User: How does this 72-residue starting minibinder sit on its target, ribosome-binding factor A from Fervidobacterium nodosum?

Target: MKQEYKLKMLESEIRKVLSEALMEMKDPNIDPMKSLITISRVEVSKDKRYADVYVSVLGDEAKRKDVVNYFEQKKGYFRTYVAKNIRMYTAPELRFKEDKGIEATVRIGQLLDSIKESQKGDDNK

Starting design: SAERAYALLVALHQFLNKLDLNLLFLGILQAALADTDDGDDRRDGRRKIRRTKRQIRADTRDFIRDYRAITA

Reply: The structures and binding outcomes discussed here all come from a predictive model, and none is measured.

The binder's first helix supplies most of the interface. Its Leu21, Phe25, Ile28, Leu29 and Ala32 lie along the target's helical stretch from Tyr5 to Lys16, while its His13 and Asn17 hydrogen-bond to Thr38 on a target strand. Binder Asp20 pairs with target Arg15 and Arg107. From the binder's second helix, Asp41 and Lys48 form salt bridges to target Lys2 and Glu13, respectively.

User: What does the mutation Leu21→Ile do in the binder's first helix?

Reply: Computed binding goes up, and this design becomes the incumbent, the best so far and the base for further mutations. Both side chains rest against target Arg15 and Lys16, whose long aliphatic stems offer a nonpolar surface. Isoleucine branches closer to the backbone and may fit it better, but the unchanged contacts don't explain the gain.

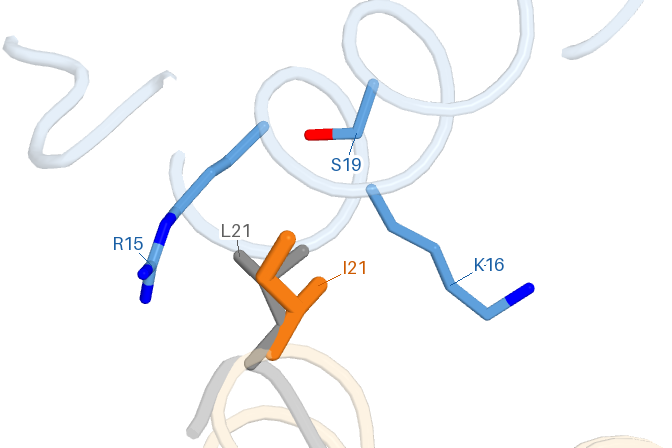
Binder Leu21→Ile, with the old side chain in gray, the new one in orange, and target Arg15, Lys16 and Ser19 in blue. Throughout, dashed lines are the polar contacts of just the one model drawn; only those that persist from model to model count as bonds in the text.

User: And Ala2→Leu, at the start of that helix?

Reply: It is predicted to be neutral, so Ala2 stays. Alanine only grazes target Gln119, and leucine finds no lasting partner for its extra nonpolar surface.

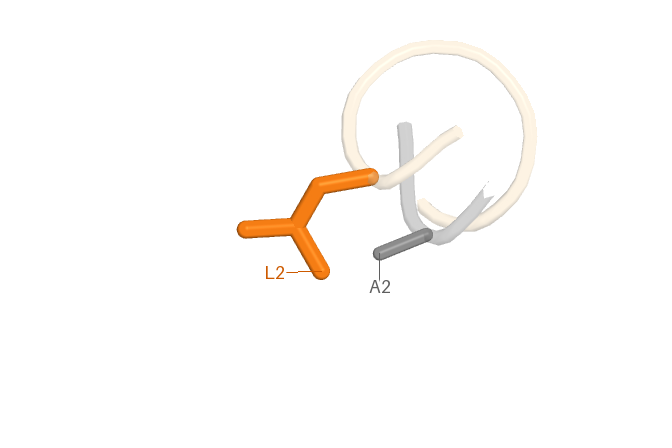
Ala2→Leu, with the old binder overlaid on the new pose and no target residue close enough to draw.

User: How does Val10→Ile fare, further along the helix?

Reply: Computed binding holds level, and valine is retained. Valine brushes target Ser35, whereas the slightly longer isoleucine leans on target Leu36. That is a reasonable hydrophobic pairing, but apparently worth little here.

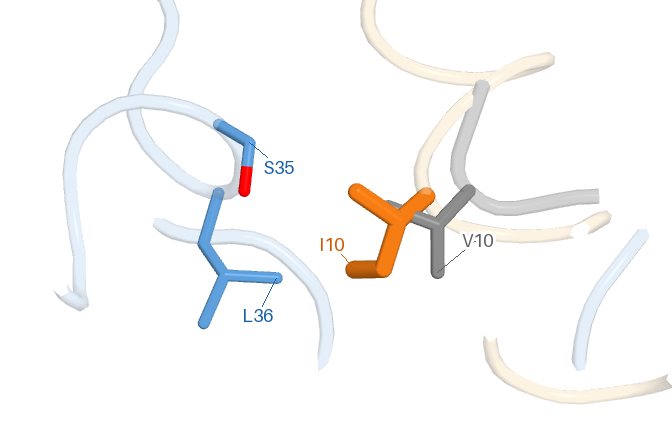
Val10→Ile beside target Ser35 and Leu36.

User: What about Thr36→Ala, in the loop between the binder's helices?

Reply: Affinity is expected to stay about the same, and the incumbent stands. Neither residue keeps a steady hold on the target, so trimming the side chain gives up little. Elsewhere, binder His13 picks up contact with target Leu36, to no evident benefit.

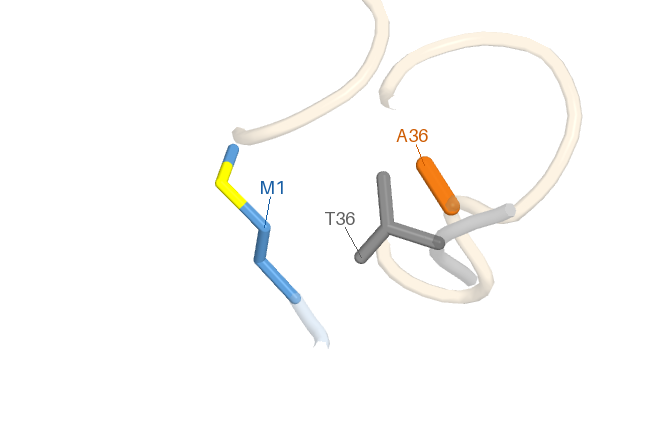
Thr36→Ala near target Met1.

User: Does Ala5→Leu, early in the first helix, change anything?

Reply: This mutation is also predicted to be neutral and is not kept. Alanine has no stable contact, while leucine reaches target Ile115. An added nonpolar contact does not by itself make a better design.

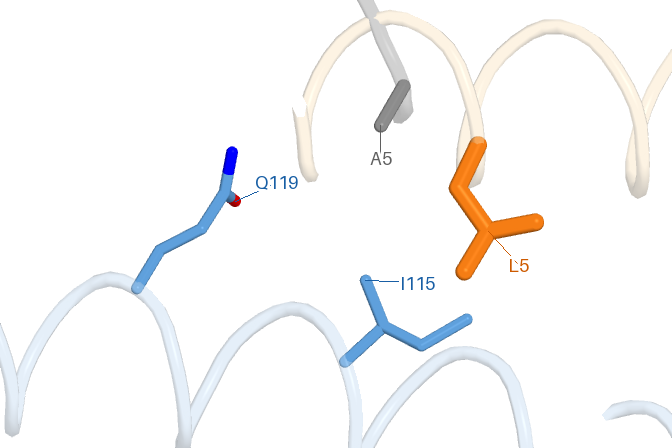
Ala5→Leu with target Ile115 and Gln119.

User: What happens with Phe25→Tyr, where the first helix faces the target?

Reply: It is expected to enhance affinity, and Tyr25 joins Ile21 in the incumbent. Phenylalanine lies against target Ser12 and Glu13. Tyrosine keeps both, extends to target Lys16 and hydrogen-bonds to Glu13. The added hydroxyl probably suits this polar patch, giving the carboxylate a partner while the ring goes on packing.

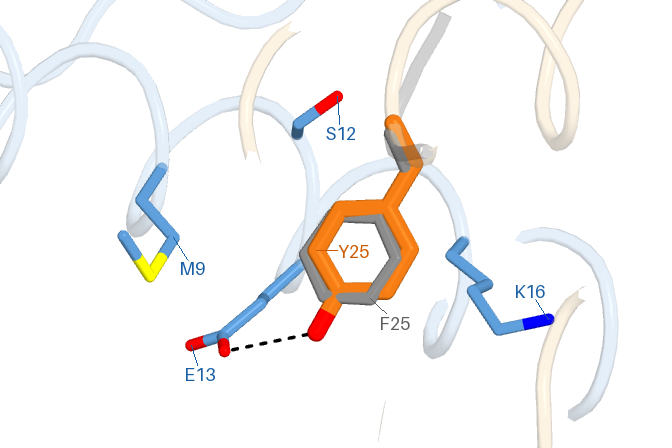
Phe25→Tyr among target Met9, Ser12, Glu13 and Lys16.

User: And Asn22→Gln, one turn earlier?

Reply: Computed binding goes down, so Asn22 remains. Asparagine hydrogen-bonds to target Lys16, which glutamine merely skims. The extra methylene likely carries the amide out of position. Binder Asp20 gains a salt bridge to target Arg107, but that does not make up the loss.

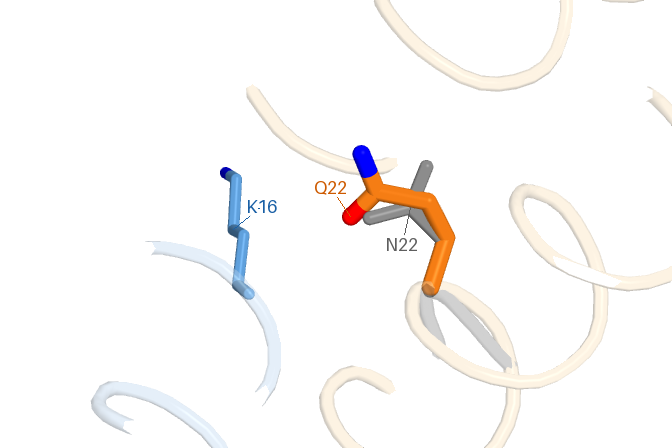
Asn22→Gln beside target Lys16, with the old binder overlaid on the new pose.

User: What does Ile28→His do in the same helix?

Reply: It leaves computed binding essentially unchanged, and isoleucine stays. Both residues sit against target Lys8 and Met9. The imidazole ring seems able to cover the same surface, suggesting that this position tolerates some polarity.

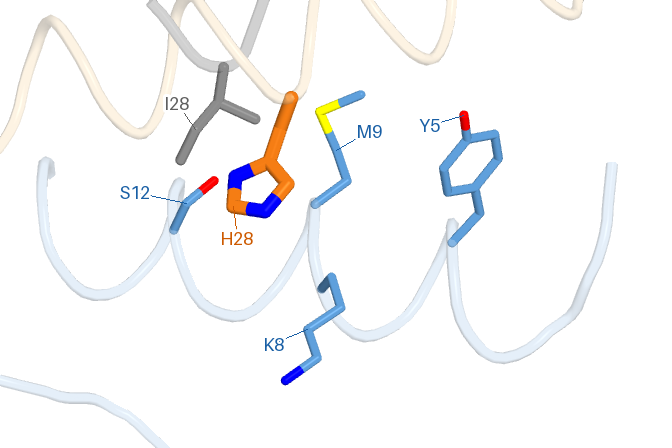
Ile28→His among target Tyr5, Lys8, Met9 and Ser12.

User: Back in the loop, how about Thr36→Ile?

Reply: The prediction is neutral, and the incumbent is unchanged. Threonine has a glancing contact with target Met1 in the incumbent, and isoleucine, though more hydrophobic, settles on nothing in the target.

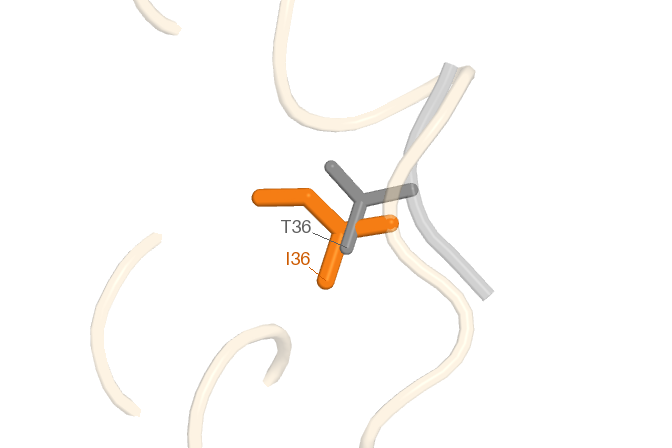
Thr36→Ile, with the old binder overlaid on the new pose and no target residue near enough to show.

User: What comes of Gln14→Asn, in the first helix?

Reply: No real change in affinity is expected, so Gln14 is kept. Glutamine rests on target Ser35, which the shorter asparagine hardly reaches. A hydrogen bond from binder Gln55 to target Lys16 also disappears, suggesting that neither contact bears much load.

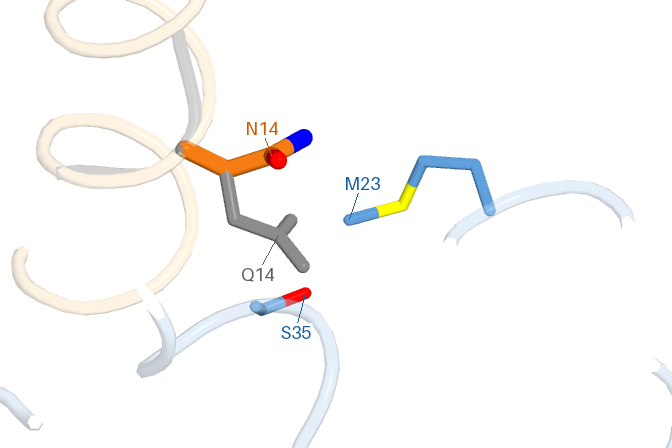
Gln14→Asn near target Met23 and Ser35, with the old binder overlaid on the new pose.

User: And putting a charge in the loop, with Thr36→Asp?

Reply: Computed binding stays about where it was, and threonine remains. Aspartate makes fuller contact with target Met1 than threonine's light touch. With small, hydrophobic and acidic replacements all faring alike, this loop position appears to have little influence.

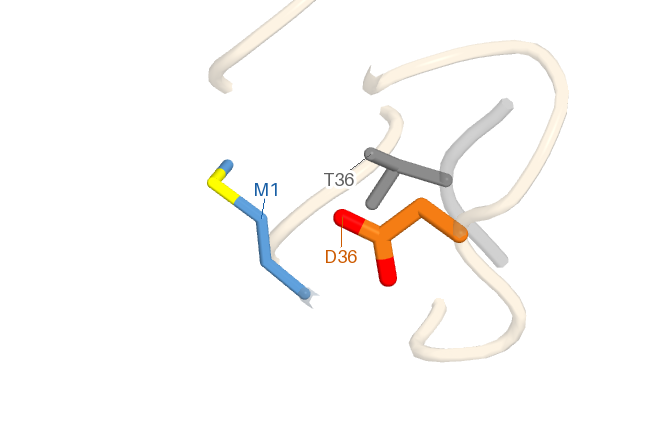
Thr36→Asp next to target Met1.

User: How does the design with Ile21→Ser in the first helix compare?

Reply: That mutation is predicted to be deleterious, and Ile21 stays. Where isoleucine lies firmly against target Arg15 and Lys16, serine only brushes them and Ser12, and the binder shifts. Binder Tyr25 loses its packing and hydrogen bond with target Glu13, and binder Asn17 stops packing against target Thr38, although binder Asp35 gains a hydrogen bond to target Tyr5. Nonpolar bulk at position 21 probably helps seat the whole helix.

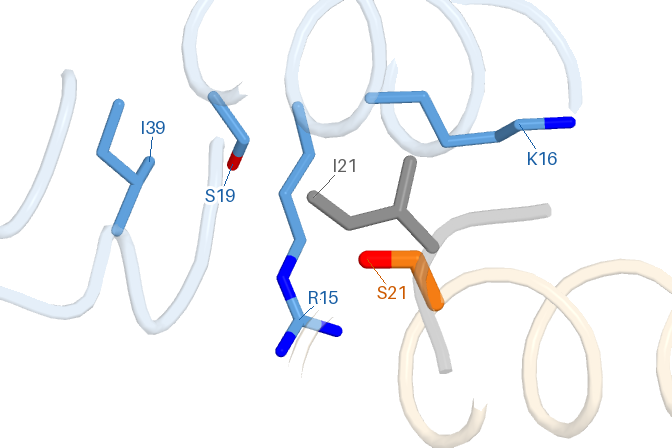
Ile21→Ser with target Arg15, Lys16, Ser19 and Ile39.

User: What about its neighbour, Asp20→Asn?

Reply: This one is predicted to be neutral, and aspartate is retained. The salt bridge to target Arg15 becomes a hydrogen bond. A similarly sized amide can still engage the arginine, so the charge itself seems dispensable.

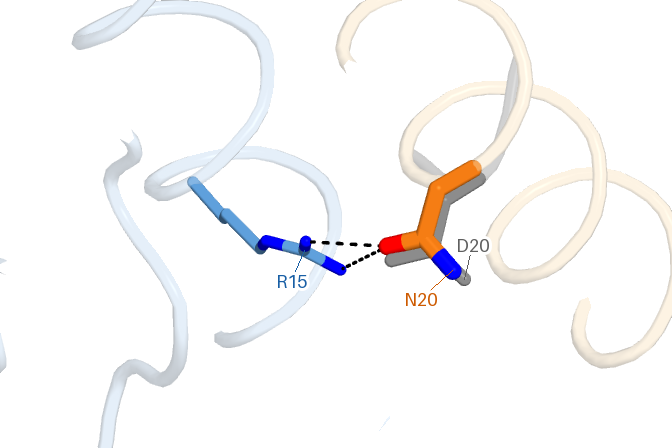
Asp20→Asn facing target Arg15.

User: What does Ala32→Glu do, toward the end of the first helix?

Reply: Computed binding goes down sharply, and the incumbent keeps Ala32. Alanine lightly touches target Met1, Tyr5 and Met9. With glutamate, the binder cannot be placed reliably, so there are no new contacts to interpret. A plausible reason is that a longer, charged side chain fits poorly in this close, largely nonpolar space.

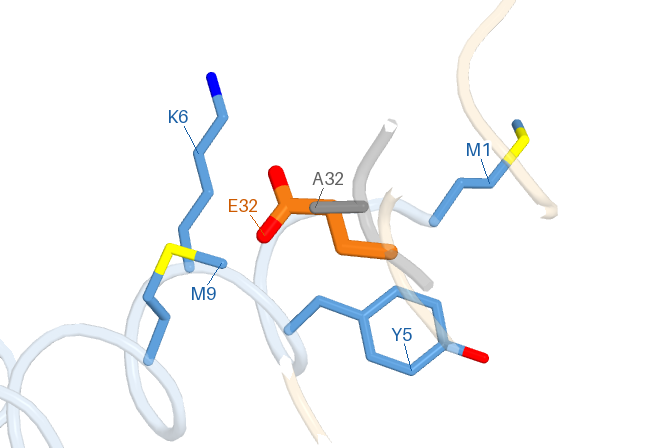
Ala32→Glu with target Met1, Tyr5, Lys6 and Met9.

User: And Asp20→Trp, back in the middle of that helix?

Reply: It is expected to reduce affinity greatly and is not carried forward. The aspartate that pairs with target Arg15 is gone, and no trustworthy pose emerges. Since asparagine is tolerated here, lost charge alone is an unlikely cause. The indole's bulk, or its lack of an oxygen to accept the arginine's hydrogen bond, is more plausible.

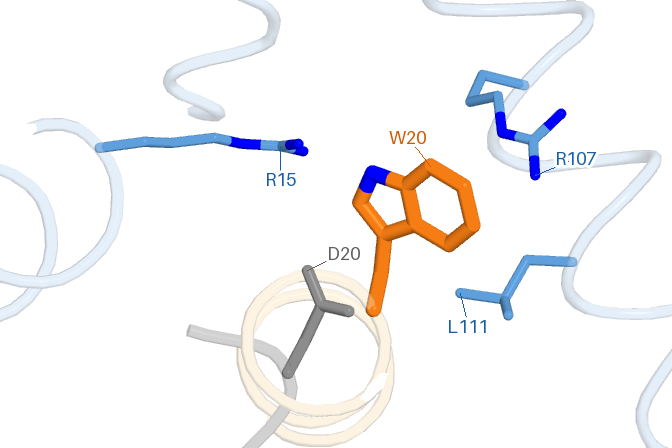
Acid-to-aromatic mutation Asp20→Trp near target Arg15, Arg107 and Leu111.

User: How does Leu24→Glu fare, one turn further on?

Reply: It is predicted to be beneficial, and this design becomes the incumbent. Leucine only skims target Ser12 and Arg15, whereas glutamate hydrogen-bonds to the serine and forms a salt bridge with the arginine. The gain likely comes from matching a carboxylate to a hydroxyl and a positive charge, neither of which leucine can satisfy.

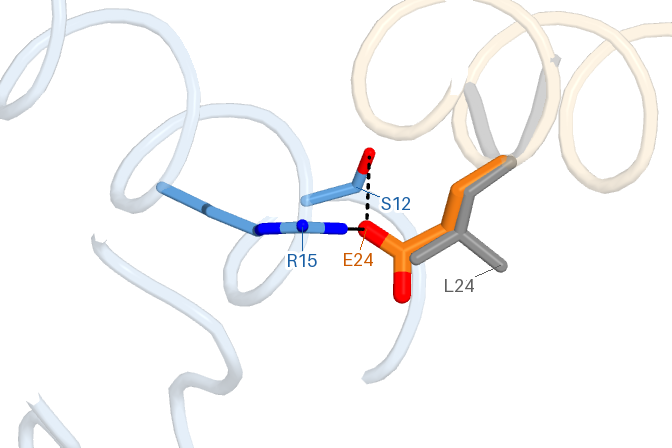
Leu24→Glu beside target Ser12 and Arg15, with the old binder overlaid on the new pose.

User: What happens with Gly45→Leu, in the binder's second helix?

Reply: Computed binding goes up by a large margin, and Leu45 enters the incumbent. Glycine makes no steady contact, while leucine nestles against target Met1 and Met9, whose flexible, nonpolar side chains suit it. Binder Tyr25 also gains contact with target Met9, and binder Asp35 hydrogen-bonds to target Tyr5, though binder Ala31 loses touch with that tyrosine. Leucine probably fills a gap at the interface, and it may also steady the helix, since glycine is a poor helix former.

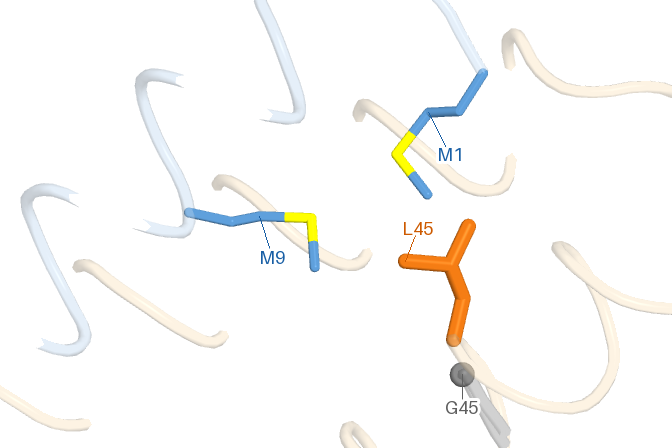
Gly45→Leu with target Met1 and Met9.

User: Which design is best overall?

Reply: The one combining Leu21→Ile, Phe25→Tyr, Leu24→Glu and Gly45→Leu. Its computed binding is far better than the starting design's, and its interface is predicted with confidence.

Final design: SAERAYALLVALHQFLNKLDINLEYLGILQAALADTDDGDDRRDLRRKIRRTKRQIRADTRDFIRDYRAITA

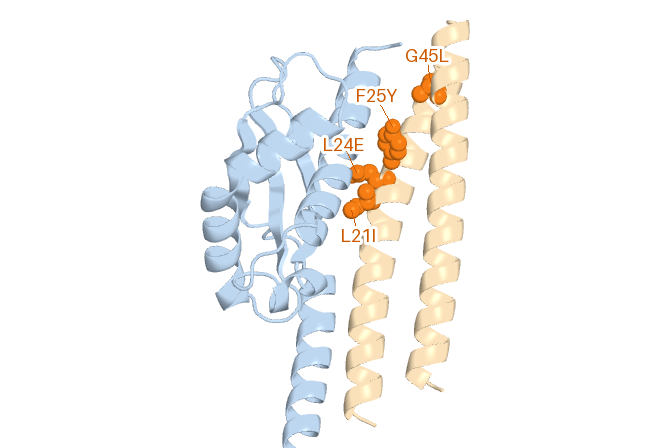
The whole final complex, with the target in pale blue, the binder in pale orange and the side chains that differ from the start as orange spheres.

User: So what does this target want from a binder?

Reply: The predictions favor nonpolar cover around target Met1, Tyr5 and Met9. The binder provides it with Leu45, Ile28, Leu29 and a small Ala32, and histidine is tolerated at position 28.

Around target Ser12, Glu13, Arg15 and Lys16, they favor packing combined with well-placed polar groups. On the binder, that means isoleucine at 21, tyrosine at 25, glutamate at 24, asparagine at 22 and a compact aspartate or asparagine at 20. Binder His13, Asn17, Asp35 and Lys48 add polar contacts to target Ser35, Thr38, Tyr5 and Glu13, respectively, though no mutation here tests them.

The predictions argue against glutamate at binder position 32 and tryptophan at 20 most strongly, and also against shrinking 21 to serine or lengthening 22 to glutamine. The substitutions tried at binder positions 2, 5, 10, 14 and 36 make little computed difference.